# Reading an antibody interface with IprA, substitution by substitution

The starting design is an antibody Fv set against a winged helix-turn-helix domain-containing protein, IprA, from Gammaproteobacteria. Every structure and outcome here comes from computation, with no binding measured in the laboratory.

Target sequence: MTSLLAYHTSYMVYRDDLVLQQRTYSVIRNQLLEMMLLSEETRQRVSILEYIQDRTLLSRSSILNVLSALKKGGYIAFARGGYLQNIVSLPEKF

Starting design: VH: QVQLLQSGAELVRPGASVTLSCKASGYTSDIYTYHWVKQTPVRGLDWIGAFYELLEEEASNQKVKGRAILTADKSSSTAYMELRSLTSEDSAVYYCTRYDIRRHAAVWGTGTTVTVSS VL: DVLMTQTPLSLPVSLGGQASISCRSSQSLLDGNGNNMLEWYLQKPGQSPKLLIYKASNRASGVPDRFSGSGSGTDFTLKISRVETEDLGVYYCFQNMHLPYTFGGGTKLEIK

Computed backbone of the complex, before any changes:
Amino acid sequence: MTSLLAYHTSYMVYRDDLVLQQRTYSVIRNQLLEMMLLSEETRQRVSILEYIQDRTLLSRSSILNVLSALKKGGYIAFARGGYLQNIVSLPEKF
Amino acid sequence: QVQLLQSGAELVRPGASVTLSCKASGYTSDIYTYHWVKQTPVRGLDWIGAFYELLEEEASNQKVKGRAILTADKSSSTAYMELRSLTSEDSAVYYCTRYDIRRHAAVWGTGTTVTVSS
Amino acid sequence: DVLMTQTPLSLPVSLGGQASISCRSSQSLLDGNGNNMLEWYLQKPGQSPKLLIYKASNRASGVPDRFSGSGSGTDFTLKISRVETEDLGVYYCFQNMHLPYTFGGGTKLEIK
């Protein structure tokens, strides 16, 4: 009884975190796609963190978490100084 | 487990520059954010700036913008703050702290005392 | 800059007693995800600060459950039950939602 209840509680917390993470990812994914529509000159002058934070009101920590996972997975590349260089692909779900 | 070892005390003259270092012990492939924090008895803790390793981008408090350069070297696990054009108002203890953006964990360095004196 | 106002400045308590520290921000610390980007730190005498609470209410690893954070938006509270000698020092709230990030002025917890 106790271990089954503890497992259920853990699963509910884990599931809620995944839903919130998917919402955050979807918002950031849309912003990344919008940034790739900007001219190369404009993209080189716009910080990814500032661009996304200004438009989503997400904390820098939340944005960096998602961007780090995308870079680790090989989906995106950054230029030095915080500029979006390239999108290889963006999964629809994270 | 992880320790942030900061460079030793600095005694400098007004107008000079100082570069403080902050070295993390141990190997890691993870990506971090380094923050620098100033402490004085009167004002307590003041955030100076951050270096975001993932993007190689910095942000700094407007009070020190133009005078502070924040960097990090991933290969040596060392963060740096150069502070230029020092005045007596810059005399303080300066901490570095390394923030794990995925685990919400912060490790603080031992602090470096900077004394600006004519 | 976001002003962080802590009260009280000094808080004498008895060992085993309870302490409550307030932190108010001049702007909302809620991000677009509904997270309150507020942290609590403890600096013990002669030591570097240590993270206690992140996102207003989550305890950092290794922090005892007698520390609890609450609040939302602009109004936050840290509560410490069963105060021990190892809890003494200066407590700071810190916001990391709006640049420049800012600390509160601190609250010194001391024995009566």
């Amino acid at each position: 009884m106790t271990s089954l209840l503890a497992y259920h509680t853990s699963y509910m917390v884990y599931r809620d975190d995944l839903v919130l993470q998917q919402r955050t990812y979807s918002v950031i994914r849309n912003q990344l796609l919008e940034m790739m529509l900007l001219s190369e000159e404009t993209r080189q002058r716009v910080s990814i963190l500032e661009y996304i934070q200004d438009r989503t009101l997400l904390s820098r920590s939340s944005i960096l978490n998602v961007l780090s996972a995308l870079k680790k997975g090989g989906y995106i590349a950054f230029a030095r100084g915080g500029y979006l260089q390239n999108i290889v692909s963006l999964p629809e779900k994270f | 487990q992880v320790q942030l070892l900061q460079s030793g005390a600095e005694l400098v003259r007004p107008g000079a520059s100082v570069t403080l270092s902050c070295k993390a012990s141990g190997y890691t492939s993870d990506i971090y954010t380094y923050h620098w924090v100033k402490q004085t008895p009167v004002r307590g803790l003041d955030w100076i700036g951050a270096f975001y390793e993932l993007l190689e981008e910095e942000a700094s408090n407007q009070k020190v913008k133009g005078r502070a350069i924040l960097t990090a070297d991933k290969s040596s696990s060392t963060a740096y703050m150069e502070l230029r054009s020092l005045t007596s108002e810059d005399s303080a203890v300066y901490y570095c702290t390394r923030y794990d953006i995925r685990r919400h964990a912060a490790v603080w360095g031992t602090g470096t005392t900077v004394t600006v004196s004519s | 800059d976001v002003l962080m106002t802590q009260t009280p400045l000094s808080l004498p308590v008895s060992l085993g007693g309870q302490a409550s520290i307030s932190c108010r921000s001049s702007q909302s610390l809620l991000d677009g995800n509904g997270n309150n980007m507020l942290e609590w730190y403890l600096q013990k005498p002669g030591q570097s600060p240590k993270l206690l609470i992140y996102k207003a209410s989550n305890r950092a690893s290794g922090v005892p459950d007698r520390f609890s954070g609450s609040g939302s938006g602009t109004d936050f509270t840290l509560k410490i039950s069963r105060v021990e000698t190892e809890d003494l020092g200066v407590y700071y709230c810190f916001q990391n939602m709006h640049l420049p990030y800012t600390f509160g002025g601190g609250t010194k917890l001391e024995i009566k």

Numbering runs sequentially along each chain. Binder residues are labelled heavy or light, and all others belong to the target.

The heavy chain's CDR-H2 lies on a hydrophobic patch formed by target L49, L64, L67 and F78, and its backbone hydrogen-bonds to G81 and G82. CDR-H3 reaches the helix carrying L64 and N65. The light chain's CDR-L1 and CDR-L3 meet the target's L57–S59 loop, with further contacts at T24, Q53 and R60.

## Heavy Y52V + L54I

Heavy Y52 rests against target L49, R60 and L64, while heavy L54 touches L64, L67, S68, K71 and F78. The modelled interface deteriorates sharply, and the mutant cannot be placed reliably. Valine probably falls short of the surface the tyrosine ring covers, though the isoleucine may share responsibility.

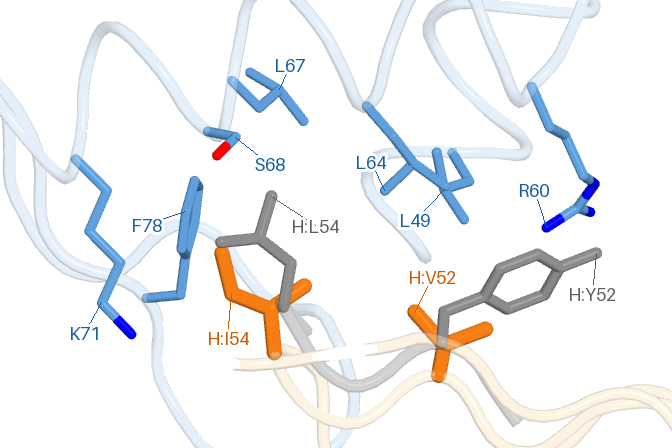
Heavy Y52V + L54I, laid onto the earlier pose near target L49, R60, L64 and F78, with old side chains gray, new ones orange and target residues blue. In every panel, a dashed line is a polar contact in that particular model; the text follows the consensus of the predictions, so the two can differ.

## Heavy L54T + E56D and light G32P + L99E

Heavy L54 sits on the hydrophobic patch, and heavy E56 forms a salt bridge with R80. Light G32 makes a backbone hydrogen bond to L57, and light L99 leans on R60. The combination is predicted to weaken binding greatly, leaving no trustworthy pose. Threonine brings polarity to a greasy surface and proline lacks a backbone NH, but any of the four could be responsible.

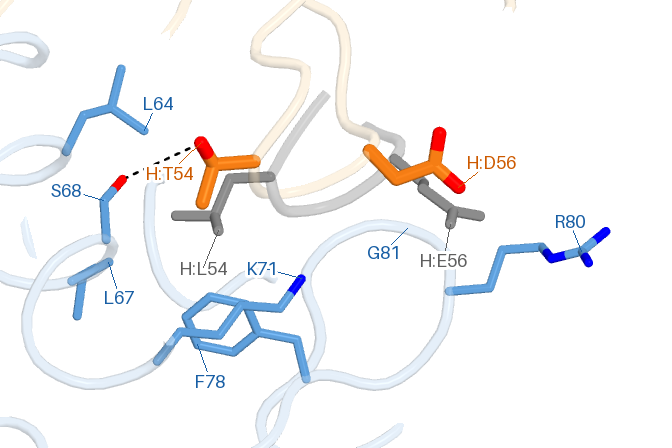
Heavy L54T + E56D beside target L64, L67, F78 and R80.

## Light L99E + Y101R

In CDR-L3, light L99 lies against R60, which light Y101 only grazes. This mutant is far inferior by the score, and its position on the target is uncertain. Glutamate might seem a natural partner for R60, but it sacrifices nonpolar surface, and the added arginine could repel R60.

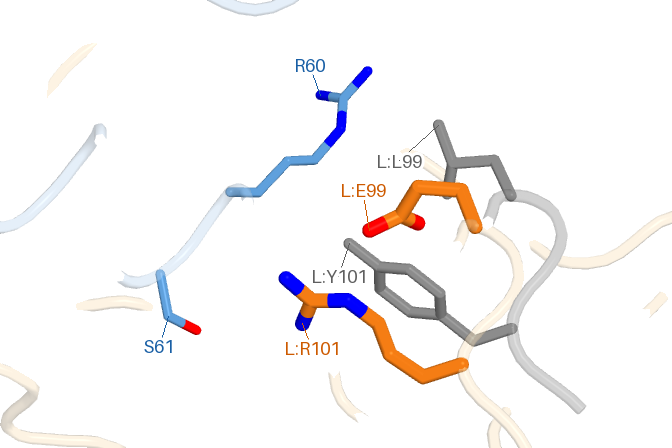
Light L99E + Y101R near target R60 and S61.

## Heavy T33R + L55M

Heavy T33 just brushes L64, whereas heavy L55 nestles among L49, L64, L67 and F78. The pair is computed to be highly unfavorable, with no dependable pose. Methionine preserves hydrophobic character, so a bulky charge near L64 is the more obvious suspect, although the effects cannot be separated.

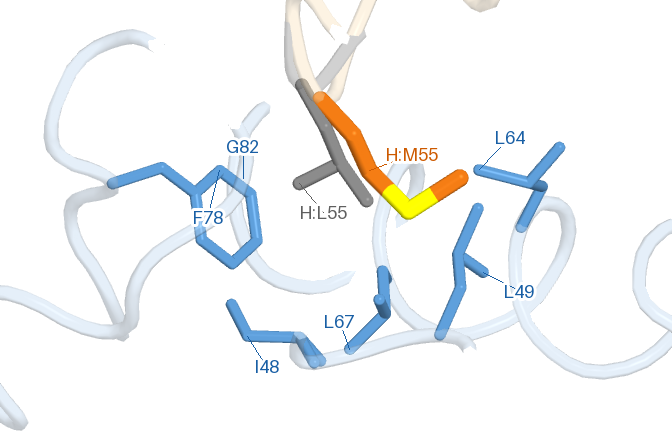
Heavy L55M laid onto the earlier pose among target L49, L64, L67 and F78.

## Light G32L + N33A

In CDR-L1, light G32 holds L57 through its backbone, and light N33 hydrogen-bonds to T24. The modelled interface improves, making this the best design so far.

The leucine keeps the backbone bond and adds packing against R23, V27, L57 and L58, while the alanine rests on T24. Light D31 gains hydrogen bonds to S62 and the S59 backbone, and light N35 also reaches S62. Covering nonpolar surface that glycine left bare plausibly drives the gain.

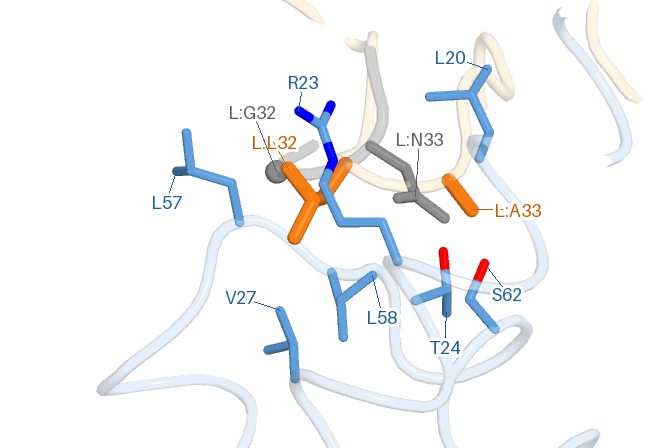
Light G32L + N33A beside target R23, T24, V27, L57 and L58.

## Heavy I31V + light L99I

Heavy I31, in CDR-H1, skims S68, and light L99 contacts R60. The mutant is level by the score and is not kept. The valine has no consistent contact, but the isoleucine still lies on R60, suggesting that another aliphatic side chain can serve there.

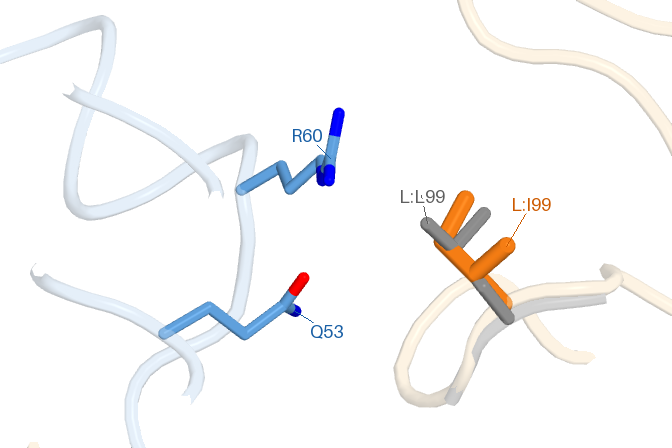
Light L99I next to target Q53 and R60.

## Heavy L54I + L55P and light D31N + L32N

The two heavy leucines cover the hydrophobic patch, with heavy L55 also bonding to the backbone of G81 and G82. Light D31 hydrogen-bonds to S59 and S62, and light L32 covers V27 and its neighbors. These substitutions are predicted to diminish binding severely, and no convincing pose emerges. Both chains may suffer: proline removes a backbone donor, and asparagine suits nonpolar surface poorly.

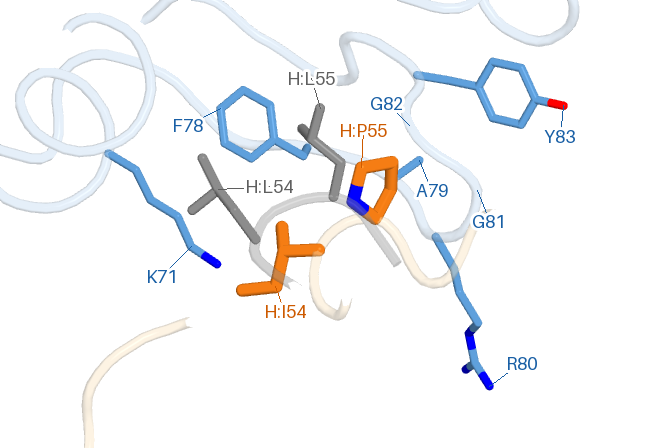
Heavy L54I + L55P laid onto the earlier pose near target F78, G81 and G82.

## Light D31E + M37N

Light D31 bonds to S59 and S62 and touches L58, while light M37 rests on S59. The pair is predicted to strengthen binding and becomes the best design so far.

Glutamate retains the serine hydrogen bonds, asparagine hardly reaches S59, and light N35 loses its bond to S62. The contacts do not explain the gain, though the longer acid may meet the serines with less strain.

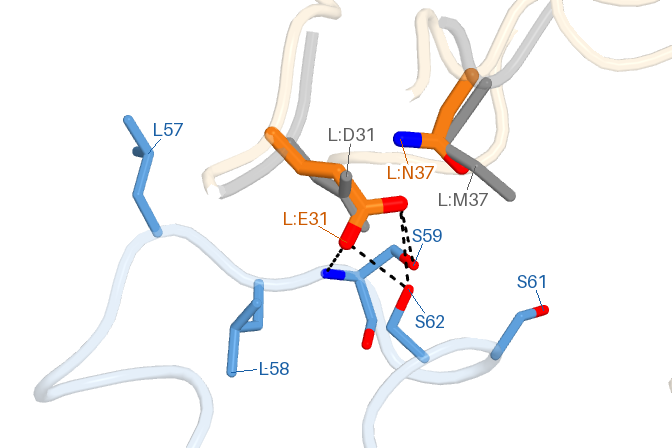
Light D31E + M37N beside target L58, S59 and S62.

## Heavy R102K + light M97L

Heavy R102, in CDR-H3, now hydrogen-bonds to S68 and sits near the positive K72. Light M97 lies along L57, L58 and S59. Predicted binding is essentially unchanged, so neither substitution is adopted.

Lysine loses the S68 bond and remains near K72. Leucine keeps a backbone bond to Q53 but packs only against S59. The lost contacts appear to carry little weight.

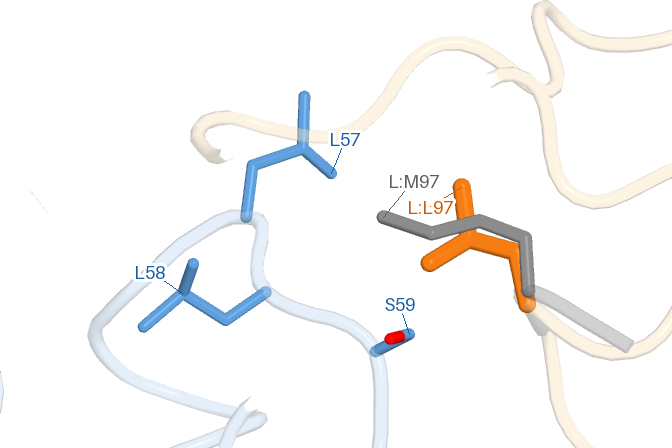
Light M97L against target L57, L58 and S59.

## Heavy I31F + light E31D

Heavy I31 now rests on S68, and light E31 bonds to S59 and S62. By the score, this mutant is inferior.

Phenylalanine leaves S68 and only grazes K71. Aspartate keeps the serine bonds, but packing slips elsewhere, including between heavy L54 and L64. Either the bulky ring or the shorter acid could shift the fit.

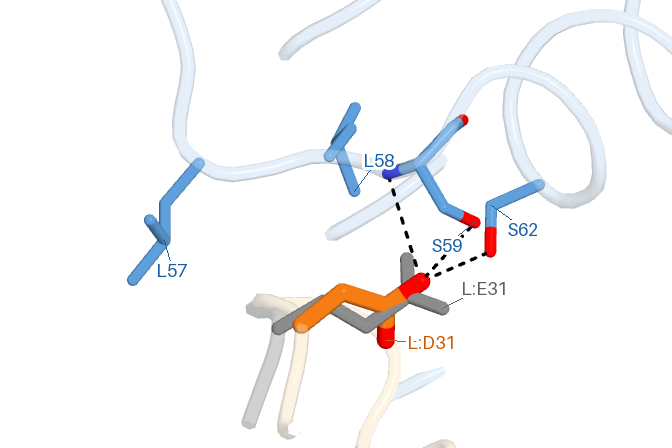
Light E31D beside target L58, S59 and S62.

## Heavy L54V + L55V

Heavy L54 touches L64, L67, S68 and F78, and heavy L55 touches L49, L64, F78 and G82. The modelled interface holds steady, and the leucines stay.

Heavy V54 gives up F78 but gains a backbone hydrogen bond to K71. Heavy V55 reaches I48 and keeps the G82 backbone bond, losing the one to G81. Smaller aliphatic groups evidently fit, so branching near the backbone cannot alone explain the earlier isoleucine and threonine results.

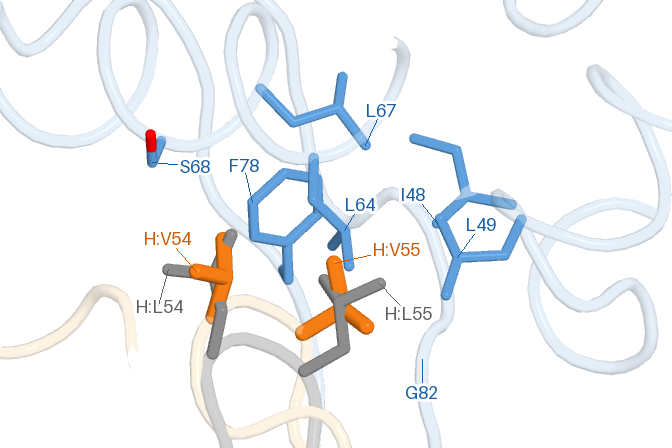
Heavy L54V + L55V among target I48, L49, L64, L67 and F78.

## Heavy L54R + A59M

Heavy L54 occupies the patch around L64, L67 and F78, and heavy A59 lies at the fringe of R60. A large loss of binding is predicted, with no reliable placement. Arginine would bring charge onto hydrophobic surface near the positive K71, a likely penalty, and methionine might crowd R60.

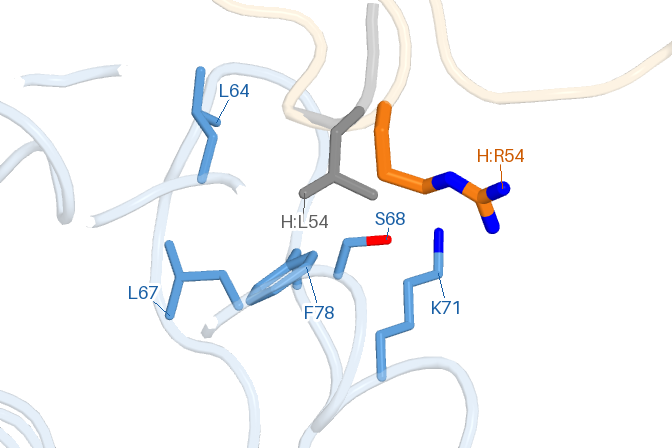
Heavy L54R laid onto the earlier pose near target L64, L67, K71 and F78.

## Heavy L55F + E56D

Heavy L55 sits between L49, L64 and F78, and heavy E56 both packs against R80 and pairs with its charge. The substitutions are computed to be unfavorable.

Phenylalanine adds contact with L67. Aspartate keeps the salt bridge but loses the packing, and heavy E57 slips off G82. A larger ring beside a shorter acid may seat the loop less comfortably.

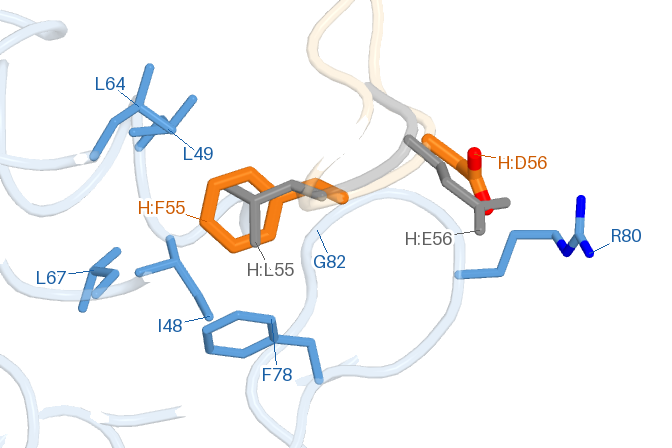
Heavy L55F + E56D near target L49, L67, F78 and R80.

## Heavy I31L + Y99E and light A33D + N37M

Heavy I31 touches S68, while heavy Y99 has no regular target contact. Light A33 lies loosely near T24, and light N37 skims S59. Together the substitutions are predicted to boost binding, giving a new best design so far.

Light D33 hydrogen-bonds to T24, and the restored light M37 packs against S59. Heavy L31 stays on S68, and heavy E99 makes no lasting contact. Heavy L54 loses its packing on L64. The new light-chain contacts may help, but no single substitution can be credited.

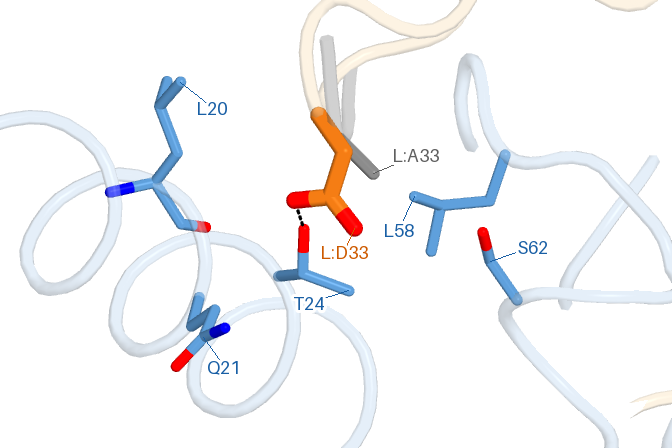
Light A33D near target L20, T24 and S62.

## Light D33A + Y101V

Light D33 bonds to T24, and light Y101 sits at the edge of R60. The result is computed to be neutral, and the mutant is set aside.

Alanine forfeits the T24 bond, and valine still only grazes R60. Heavy Y52 loses a hydrogen bond to R60, while the backbone of light N96 gains one. The T24 bond therefore looks dispensable, unless such rearrangements compensate for it.

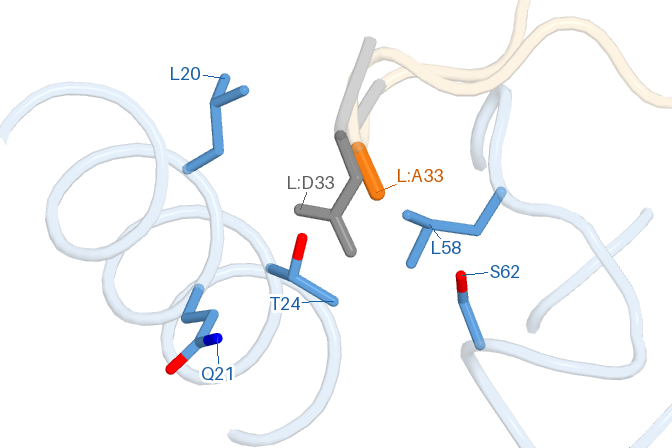
Light D33A near target L20, T24 and S62.

## Light E31D + D33N

Light E31 engages S59 and S62, and light D33 engages T24. The modelled interface deteriorates. Asparagine preserves the T24 bond, but aspartate at light 31 loses its serine bonds. Shorter reach is a likely cause here, although aspartate made those bonds in earlier designs.

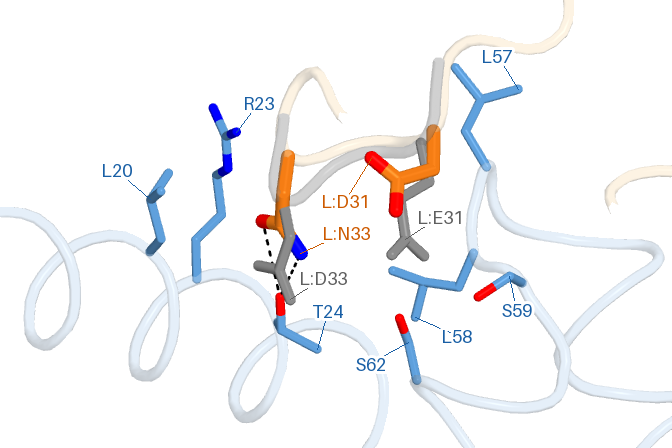
Light E31D + D33N beside target T24, S59 and S62.

## Heavy L54M and light E31D + L32Y + N35F

Heavy L54 contacts L67, S68 and F78. Light E31 bonds to the two serines, light L32 covers R23, V27 and L58, and light N35 brushes S62. This mutant is predicted to weaken binding.

Methionine keeps the leucine's contacts. Tyrosine covers similar surface but loses a backbone bond to R23, and phenylalanine finds no stable partner. Aspartate again loses the serine bonds, a plausible contributor to the decline.

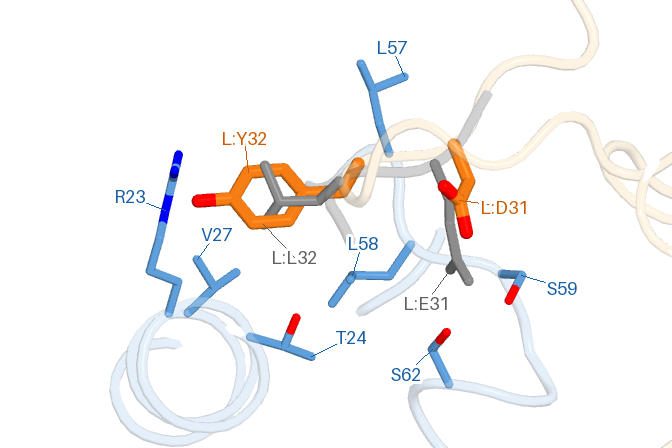
Light E31D + L32Y near target R23, V27, S59 and S62.

## Heavy L55F + I101V and light L32G + M97K

Heavy L55 fills the hydrophobic patch, and heavy I101 touches L64. Light L32 covers R23, V27 and L58, while light M97 follows the L57–S59 loop. The mutant is markedly inferior by the score.

Glycine retains only the L57 backbone bond, and lysine scarcely meets the loop. Valine moves to S61 and N65. Phenylalanine still packs widely but loses the G82 backbone bond. Losses on both chains probably add up.

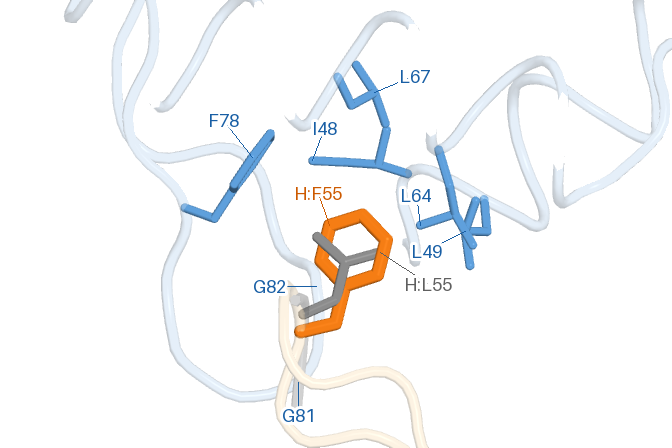
Heavy L55F among target L49, L64, L67, F78 and G82.

## What the target asks of a binder

The best design overall comes from heavy I31L + Y99E and light A33D + N37M. Relative to the start, it carries heavy I31L + Y99E and light D31E + G32L + N33D. It is far superior by the score, and its interface is predicted with confidence.

Final design: VH: QVQLLQSGAELVRPGASVTLSCKASGYTSDLYTYHWVKQTPVRGLDWIGAFYELLEEEASNQKVKGRAILTADKSSSTAYMELRSLTSEDSAVYYCTREDIRRHAAVWGTGTTVTVSS VL: DVLMTQTPLSLPVSLGGQASISCRSSQSLLELDGNNMLEWYLQKPGQSPKLLIYKASNRASGVPDRFSGSGSGTDFTLKISRVETEDLGVYYCFQNMHLPYTFGGGTKLEIK

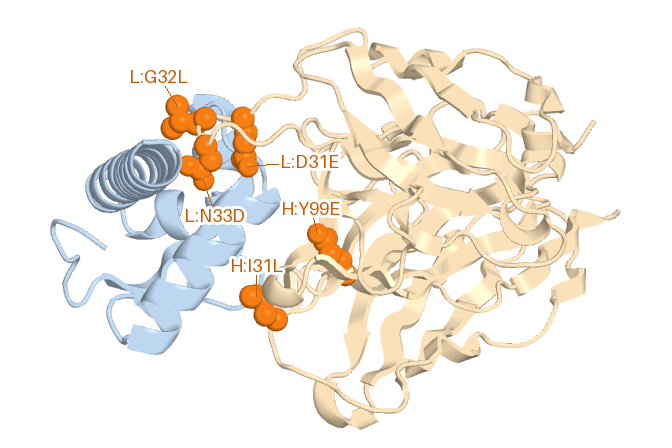
The final complex, with the target pale blue, the binder pale orange and side chains that differ from the start as orange spheres.

The predictions favor a binder that covers two nonpolar areas. Around target L49, L64, L67 and F78, they favor tyrosine at heavy 52 and modest aliphatic side chains at heavy 54 and 55, with backbone hydrogen bonds to G81 and G82. Around R23, V27 and L58, they favor leucine at light 32, with its backbone bonded to L57.

Beside these areas, the preferred designs have glutamate at light 31 for S59 and S62, glutamate at heavy 56 against R80, and leucine or isoleucine at light 99 against R60. Light 33, light 97 and heavy 102 tolerate some variation.

The features to avoid are polar or charged groups at heavy 54, phenylalanine at heavy 55, proline where the backbone bonds to the target, shorter acids at light 31 and heavy 56, and glutamate at light 99. Each is inferred from mutants carrying several substitutions, so these are predicted tendencies whose individual effects remain uncertain.